# Mutating a minibinder against elongation factor Ts

The target is elongation factor Ts from an Actinomycetes bacterium.

Target sequence: MIDGYSHPPANKLGVLVQVRGGSDEIARKLAMHIAASPATRWIGREDVPEDVVTAEREIYTNSDEVQSKPEQAREKIVEGMLNKRFFAEQVLVDQPWIHETSKSVGEVLGEQGAEVLEFERLQLG

Starting binder sequence: RKLVPEAESDEDGEEFLKEFGEVVVEAAKRMIEKNEDAEEDVEVYVLFIRSDGKSALFRFRYEDQ

All structures and changes in binding described here are computed rather than measured.

## E8I/A27L/L47G

In the binder, Glu8 grazes the target's Arg28, Ala27 rests on its Leu16, and Leu47, on the second strand, packs against its Ala31 and Met32. With E8I/A27L/L47G, predicted binding drops sharply, so the starting design stays.

Ile8 reaches the target's Asp24 and Leu27 its Leu122. Gly47 keeps the backbone hydrogen bond to the target's Val15 but has no side chain to cover Ala31 and Met32. That loss is a plausible cause, though the mutations are not separated here.

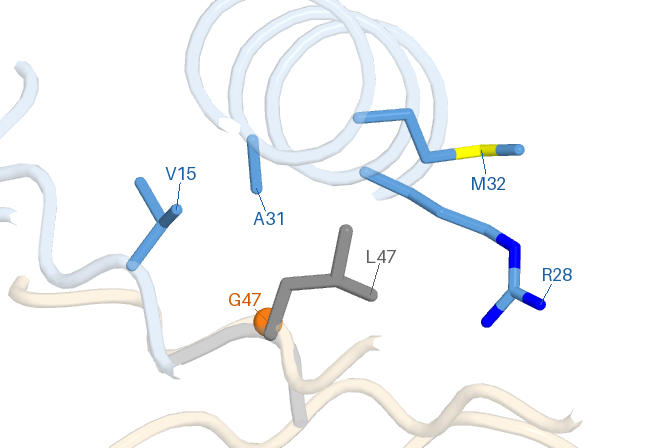
L47G beside the target's Val15, Arg28, Ala31 and Met32, with the old side chain in gray, the new in orange and target residues in blue. The close-ups each come from a single predicted structure, whose polar contacts are dashed; the description keeps to bonds found in a majority of the models.

## V46G

The binder's Val46, also on the second strand, sits against the target's Gly14 and Leu16. The V46G variant is predicted to be the stronger binder and becomes the best design so far.

Gly46 itself hardly meets the target, but the binder's Ala28 and Phe60 now contact the target's Leu16, while its Ala27 lets go. Removing the valine may allow the surrounding residues to settle better around that leucine.

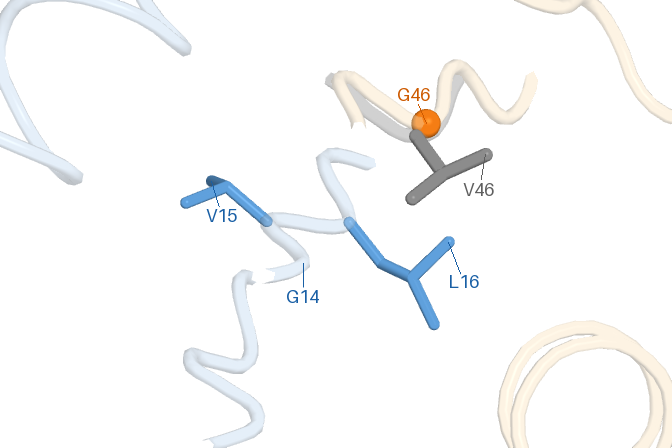
V46G with the target's Gly14, Val15 and Leu16.

## E8L/E40F

Glu8, on the binder's first strand, now lies against the target's Asp24, and Glu40, in a loop, has no lasting contact. E8L/E40F is predicted to enhance affinity, and both mutations are carried forward.

Leu8 still packs on Asp24, while Phe40 only brushes the target's Arg20. Relief of repulsion between neighboring negative charges is the likely benefit, although Phe40 may contribute.

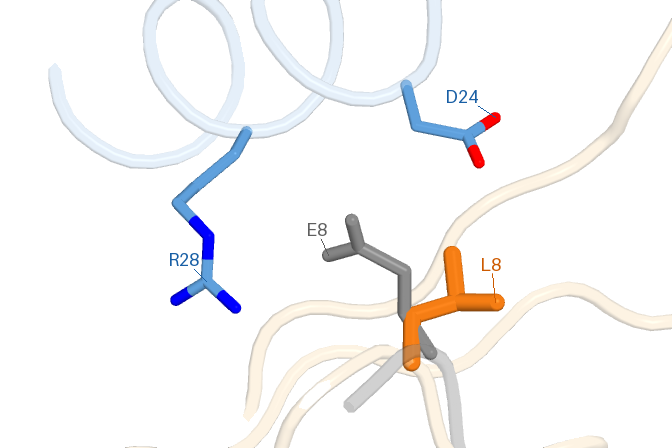
E8L with the target's Asp24 and Arg28.

## L8K/Y45R

The binder's Leu8 and Tyr45 both touch the target's Asp24. The tyrosine hydrogen bonds to it and also packs on the target's Val17 and Ala27. When L8K/Y45R is modeled, the complex is strongly destabilized, and the pair is dropped.

Both new residues form salt bridges with Asp24, but side-chain packing on Val17 disappears and the binder shifts position. Charge pairing apparently cannot make up for the fit that is lost.

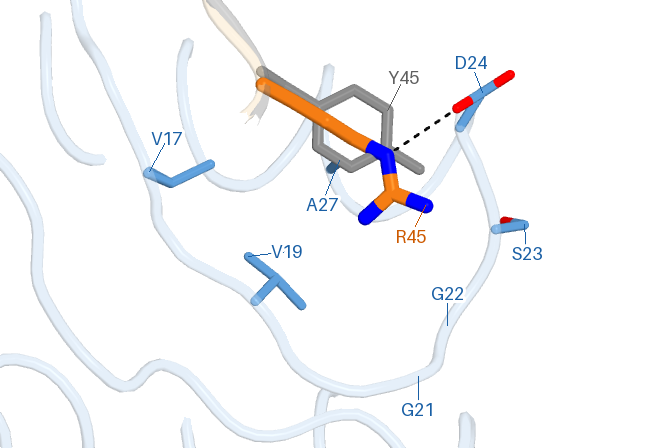
Y45R with nearby target residues, including Val17, Asp24 and Ala27.

## G13A/K34R

In the binder's helix, Gly13 makes no steady contact, while Lys34 packs and forms a salt bridge with the target's Glu118. G13A/K34R brings essentially no change in predicted binding and is not kept.

Ala13 stays clear of the target, and Arg34 preserves the salt bridge, suggesting that either positive residue can serve.

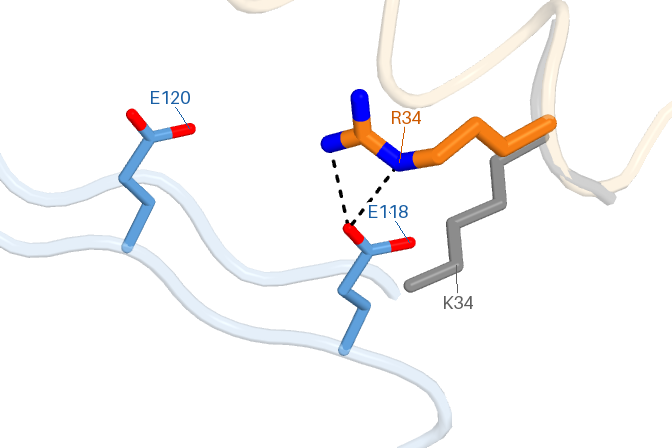
K34R with the target's Glu118 and Glu120.

## N35S/A38D/Y45I

The binder's loop residue Asn35 packs on and hydrogen bonds to the target's Gln18. Its Ala38 skims the target's Arg20 and Leu117, and its Tyr45 spans Val17, Asp24 and Ala27. Built from the best design so far, N35S/A38D/Y45I is a much weaker binder in the prediction and is set aside.

Ser35 retains the hydrogen bond, and Asp38 finds no partner. Ile45 loses both the Val17 packing and the Asp24 hydrogen bond, which again casts suspicion on replacing the tyrosine.

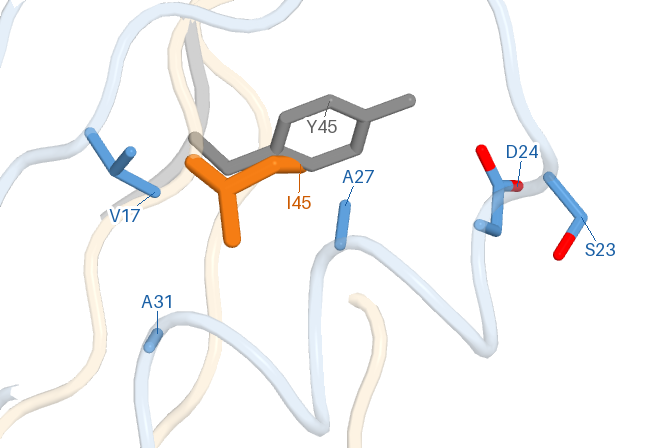
Y45I with the target's Val17, Ser23, Asp24, Ala27 and Ala31.

## L47G

This variant changes only the binder's Leu47, which covers Ala31 and Met32 on a target helix. L47G is predicted to reduce affinity greatly, so the leucine stays.

The backbone bond to the target's Val15 survives, but the hydrophobic packing is gone. Strand pairing alone seems insufficient here, and this mutation could account for the earlier result with E8I/A27L/L47G.

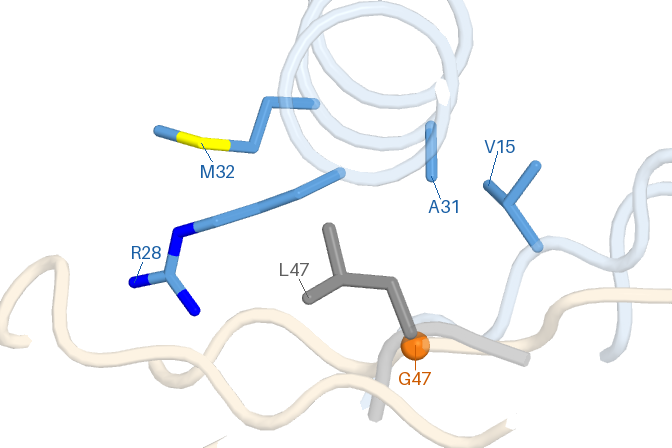
L47G with the target's Val15, Arg28, Ala31 and Met32.

## E19F/L47K/R50F

The binder's Glu19 and Arg50 lightly touch the target's Lys12 and Asn11, respectively, and its Leu47 packs on Ala31 and Met32. Modeling E19F/L47K/R50F gives a far less stable complex, and none of it is kept.

Phe19 makes no stable contact, while Phe50 leans on Lys12. Lys47 reaches Ala31 but misses Met32, and its charge probably suits this nonpolar patch poorly.

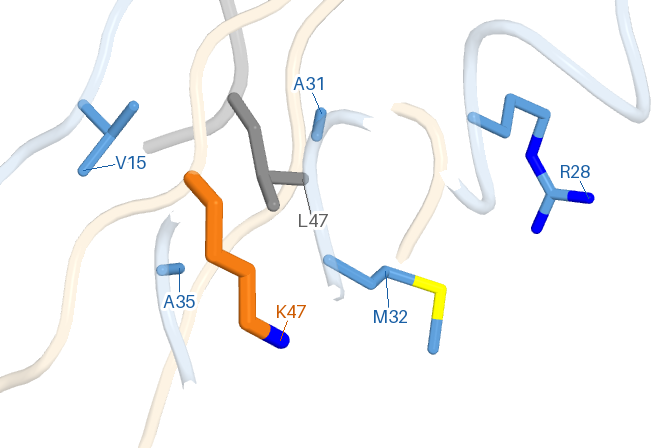
L47K with the target's Val15, Arg28, Ala31, Met32 and Ala35.

## I49F

The binder's Ile49 pairs its backbone with the target's Leu13 and packs against it. For I49F, predicted binding is about the same, and isoleucine is retained.

Phe49 keeps both interactions and extends to the target's Ala35. There seems to be room for a larger hydrophobic group, with no clear reward for filling it.

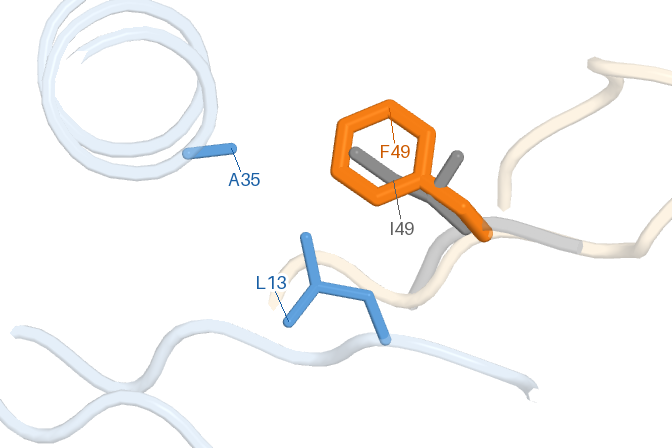
I49F with the target's Leu13 and Ala35.

## Y45R/L47F

The binder's Tyr45 lies over the target's Val17, Asp24 and Ala27, and its Leu47 over Ala31 and Met32. The Y45R/L47F variant is expected to bind far more weakly than the best design so far and is discarded.

Phe47 maintains the leucine's contacts, whereas Arg45 again forms a salt bridge with Asp24 and gives up packing on Val17. That points toward position 45, though a poor fit of the bulkier Phe47 cannot be excluded.

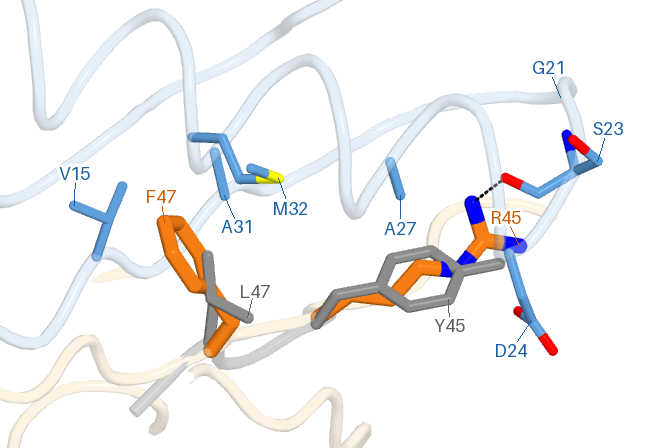
Y45R/L47F with surrounding target residues, including Asp24, Ala27, Ala31 and Met32.

## R50Y

Arg50, at the end of the binder's second strand, makes only glancing contact with the target's Asn11. R50Y is predicted to leave affinity roughly unchanged and is not adopted.

Tyr50 packs on the target's Lys12, but an added contact at this edge appears to count for little.

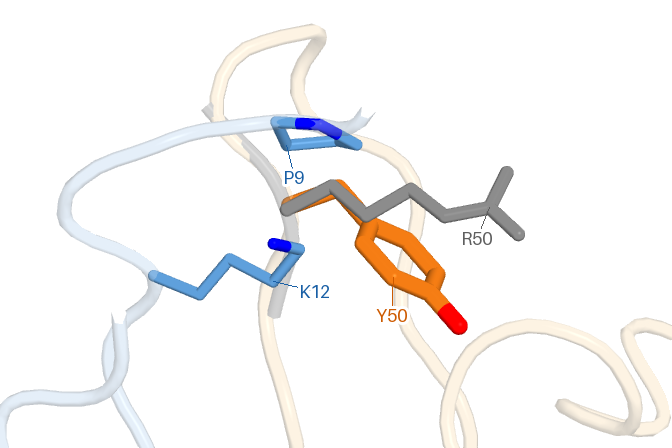
R50Y with the target's Pro9 and Lys12.

## G46N/I49T

The binder's Gly46 sits loosely by the target's Val15 and Leu16, while its Ile49 packs and pairs with Leu13. When G46N/I49T is modeled, the complex is greatly destabilized, so both are left behind.

Asn46 scarcely touches Leu16, and Thr49 loses its packing and backbone bond with Leu13. Crowding at 46, a more polar residue at 49, or both could be responsible.

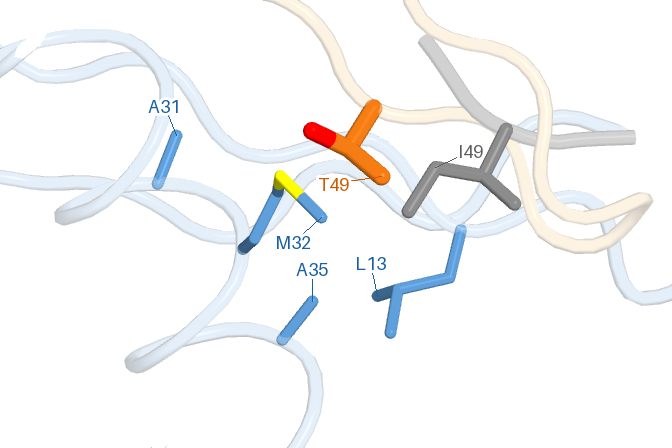
I49T with the target's Leu13, Ala31, Met32 and Ala35.

## V24A

Val24, in the binder's helix, is just within reach of the target's Leu16 and Leu124. V24A makes little difference to predicted binding, and valine stays.

Ala24 has similarly faint contacts, with the target's Leu16 and Leu122, so this side chain probably carries little of the interface.

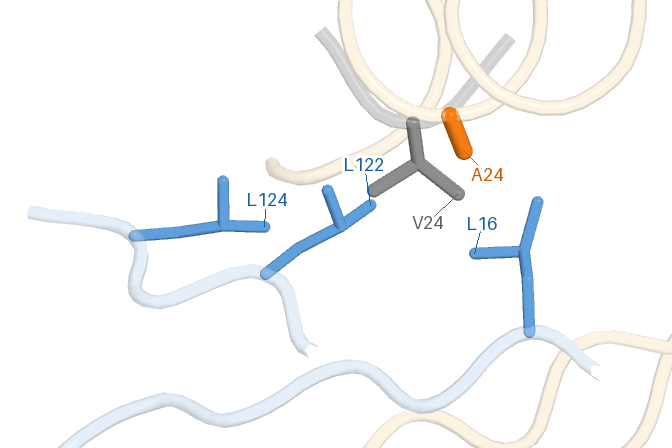
V24A with the target's Leu16, Leu122 and Leu124.

## L8M/S51V

The binder's Leu8 rests on the target's Asp24, and its loop residue Ser51 grazes Asn11. Next to the best design so far, L8M/S51V is predicted to be the weaker binder and is not kept.

Met8 moves to the target's Arg28, and Val51 packs on its Lys12. The binder shifts, losing backbone hydrogen bonds to the target's Gln18 and Gly21, which may outweigh the new packing.

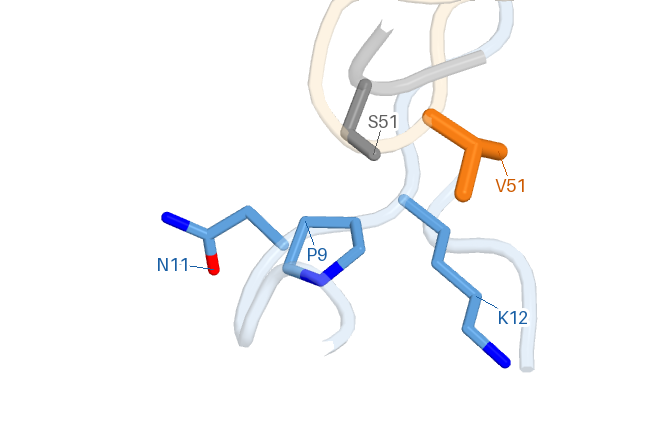
S51V with the target's Pro9, Asn11 and Lys12.

## D10G/F20Y/V42S

The binder's Asp10 has no consistent partner. Its helix residue Phe20 packs on the target's Lys12 and Leu124, and its loop residue Val42 on Gln18, Arg20 and Leu117. D10G/F20Y/V42S is predicted to enhance affinity and becomes the best design so far.

Gly10 stays out of contact. Tyr20 packs on the target's Asn11, Leu124 and Gly125 and hydrogen bonds to the Gly125 backbone. Ser42 hydrogen bonds to Gln18 while still touching Arg20. Either new hydroxyl could explain the gain.

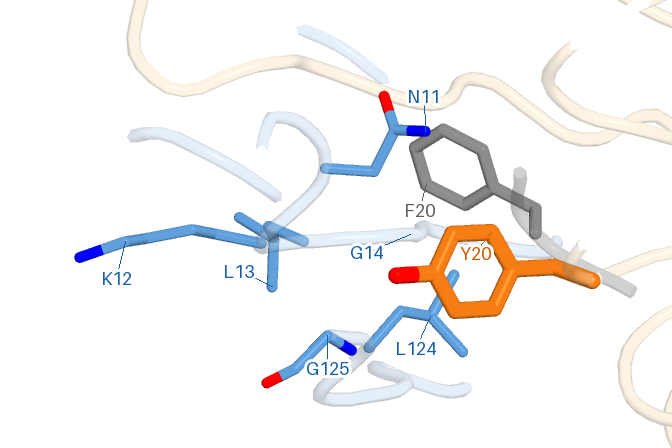
F20Y with nearby target residues, including Asn11, Lys12, Leu124 and Gly125.

## Y20F/A38L

The binder's Tyr20 holds the end of the target chain at Leu124 and Gly125, while its Ala38 lies loosely near Gln18, Arg20 and Leu117. With Y20F/A38L, the modeled complex is much less stable, and the variant is dropped.

Phe20 returns to the target's Lys12 and lacks the Gly125 hydrogen bond. Leu38 packs on Leu117, and the binder's Asp41 loses a salt bridge with the target's Arg20. This fits a useful role for the tyrosine hydroxyl, but Leu38 may share the blame.

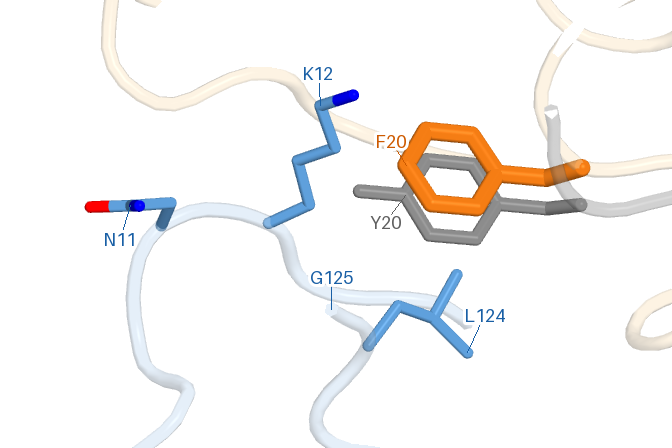
Y20F with the target's Asn11, Lys12, Leu124 and Gly125.

## What this target wants from a binder

The best design overall carries E8L/D10G/F20Y/E40F/V42S/V46G. It is predicted to bind far better than the start, with a confidently modeled interface.

Final sequence: RKLVPEALSGEDGEEFLKEYGEVVVEAAKRMIEKNEDAEFDSEVYGLFIRSDGKSALFRFRYEDQ

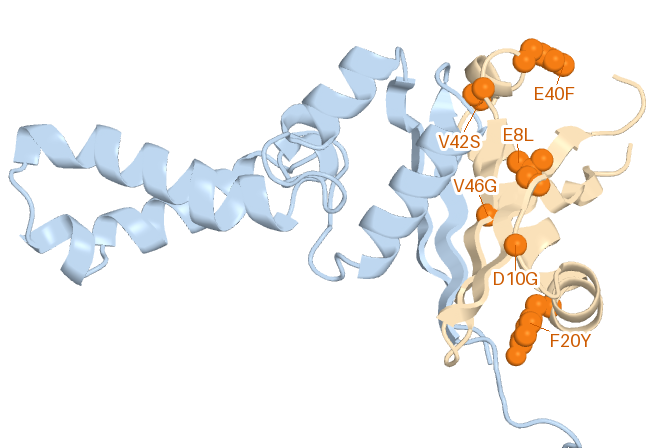
The final complex, with the target in pale blue, the binder in pale orange and side chains that differ from the start as orange spheres.

The predictions favor a binder strand whose residues 43, 45, 47 and 49 pair with the backbone of the target's Val19, Val17, Val15 and Leu13. The clearest side-chain preferences are leucine at 47, covering the target's Ala31 and Met32, and glycine over valine at 46. Position 49 accepts isoleucine or phenylalanine. Tyrosine looks important at 45, though it was only replaced alongside other mutations.

Around that strand, the favored combinations put leucine at 8 beside the target's Asp24, tyrosine at 20 against Leu124 and Gly125, and serine at 42 next to Gln18. Lysine or arginine at 34 pairs with the target's Glu118. The binder's Met31 also packs across the target's strands, but was never varied.

The predictions argue against stripping the side chain from 47 and, less directly, against a charge there, an acid at 8, polar residues at 46 and 49 together, or trading Tyr45 for a salt bridge.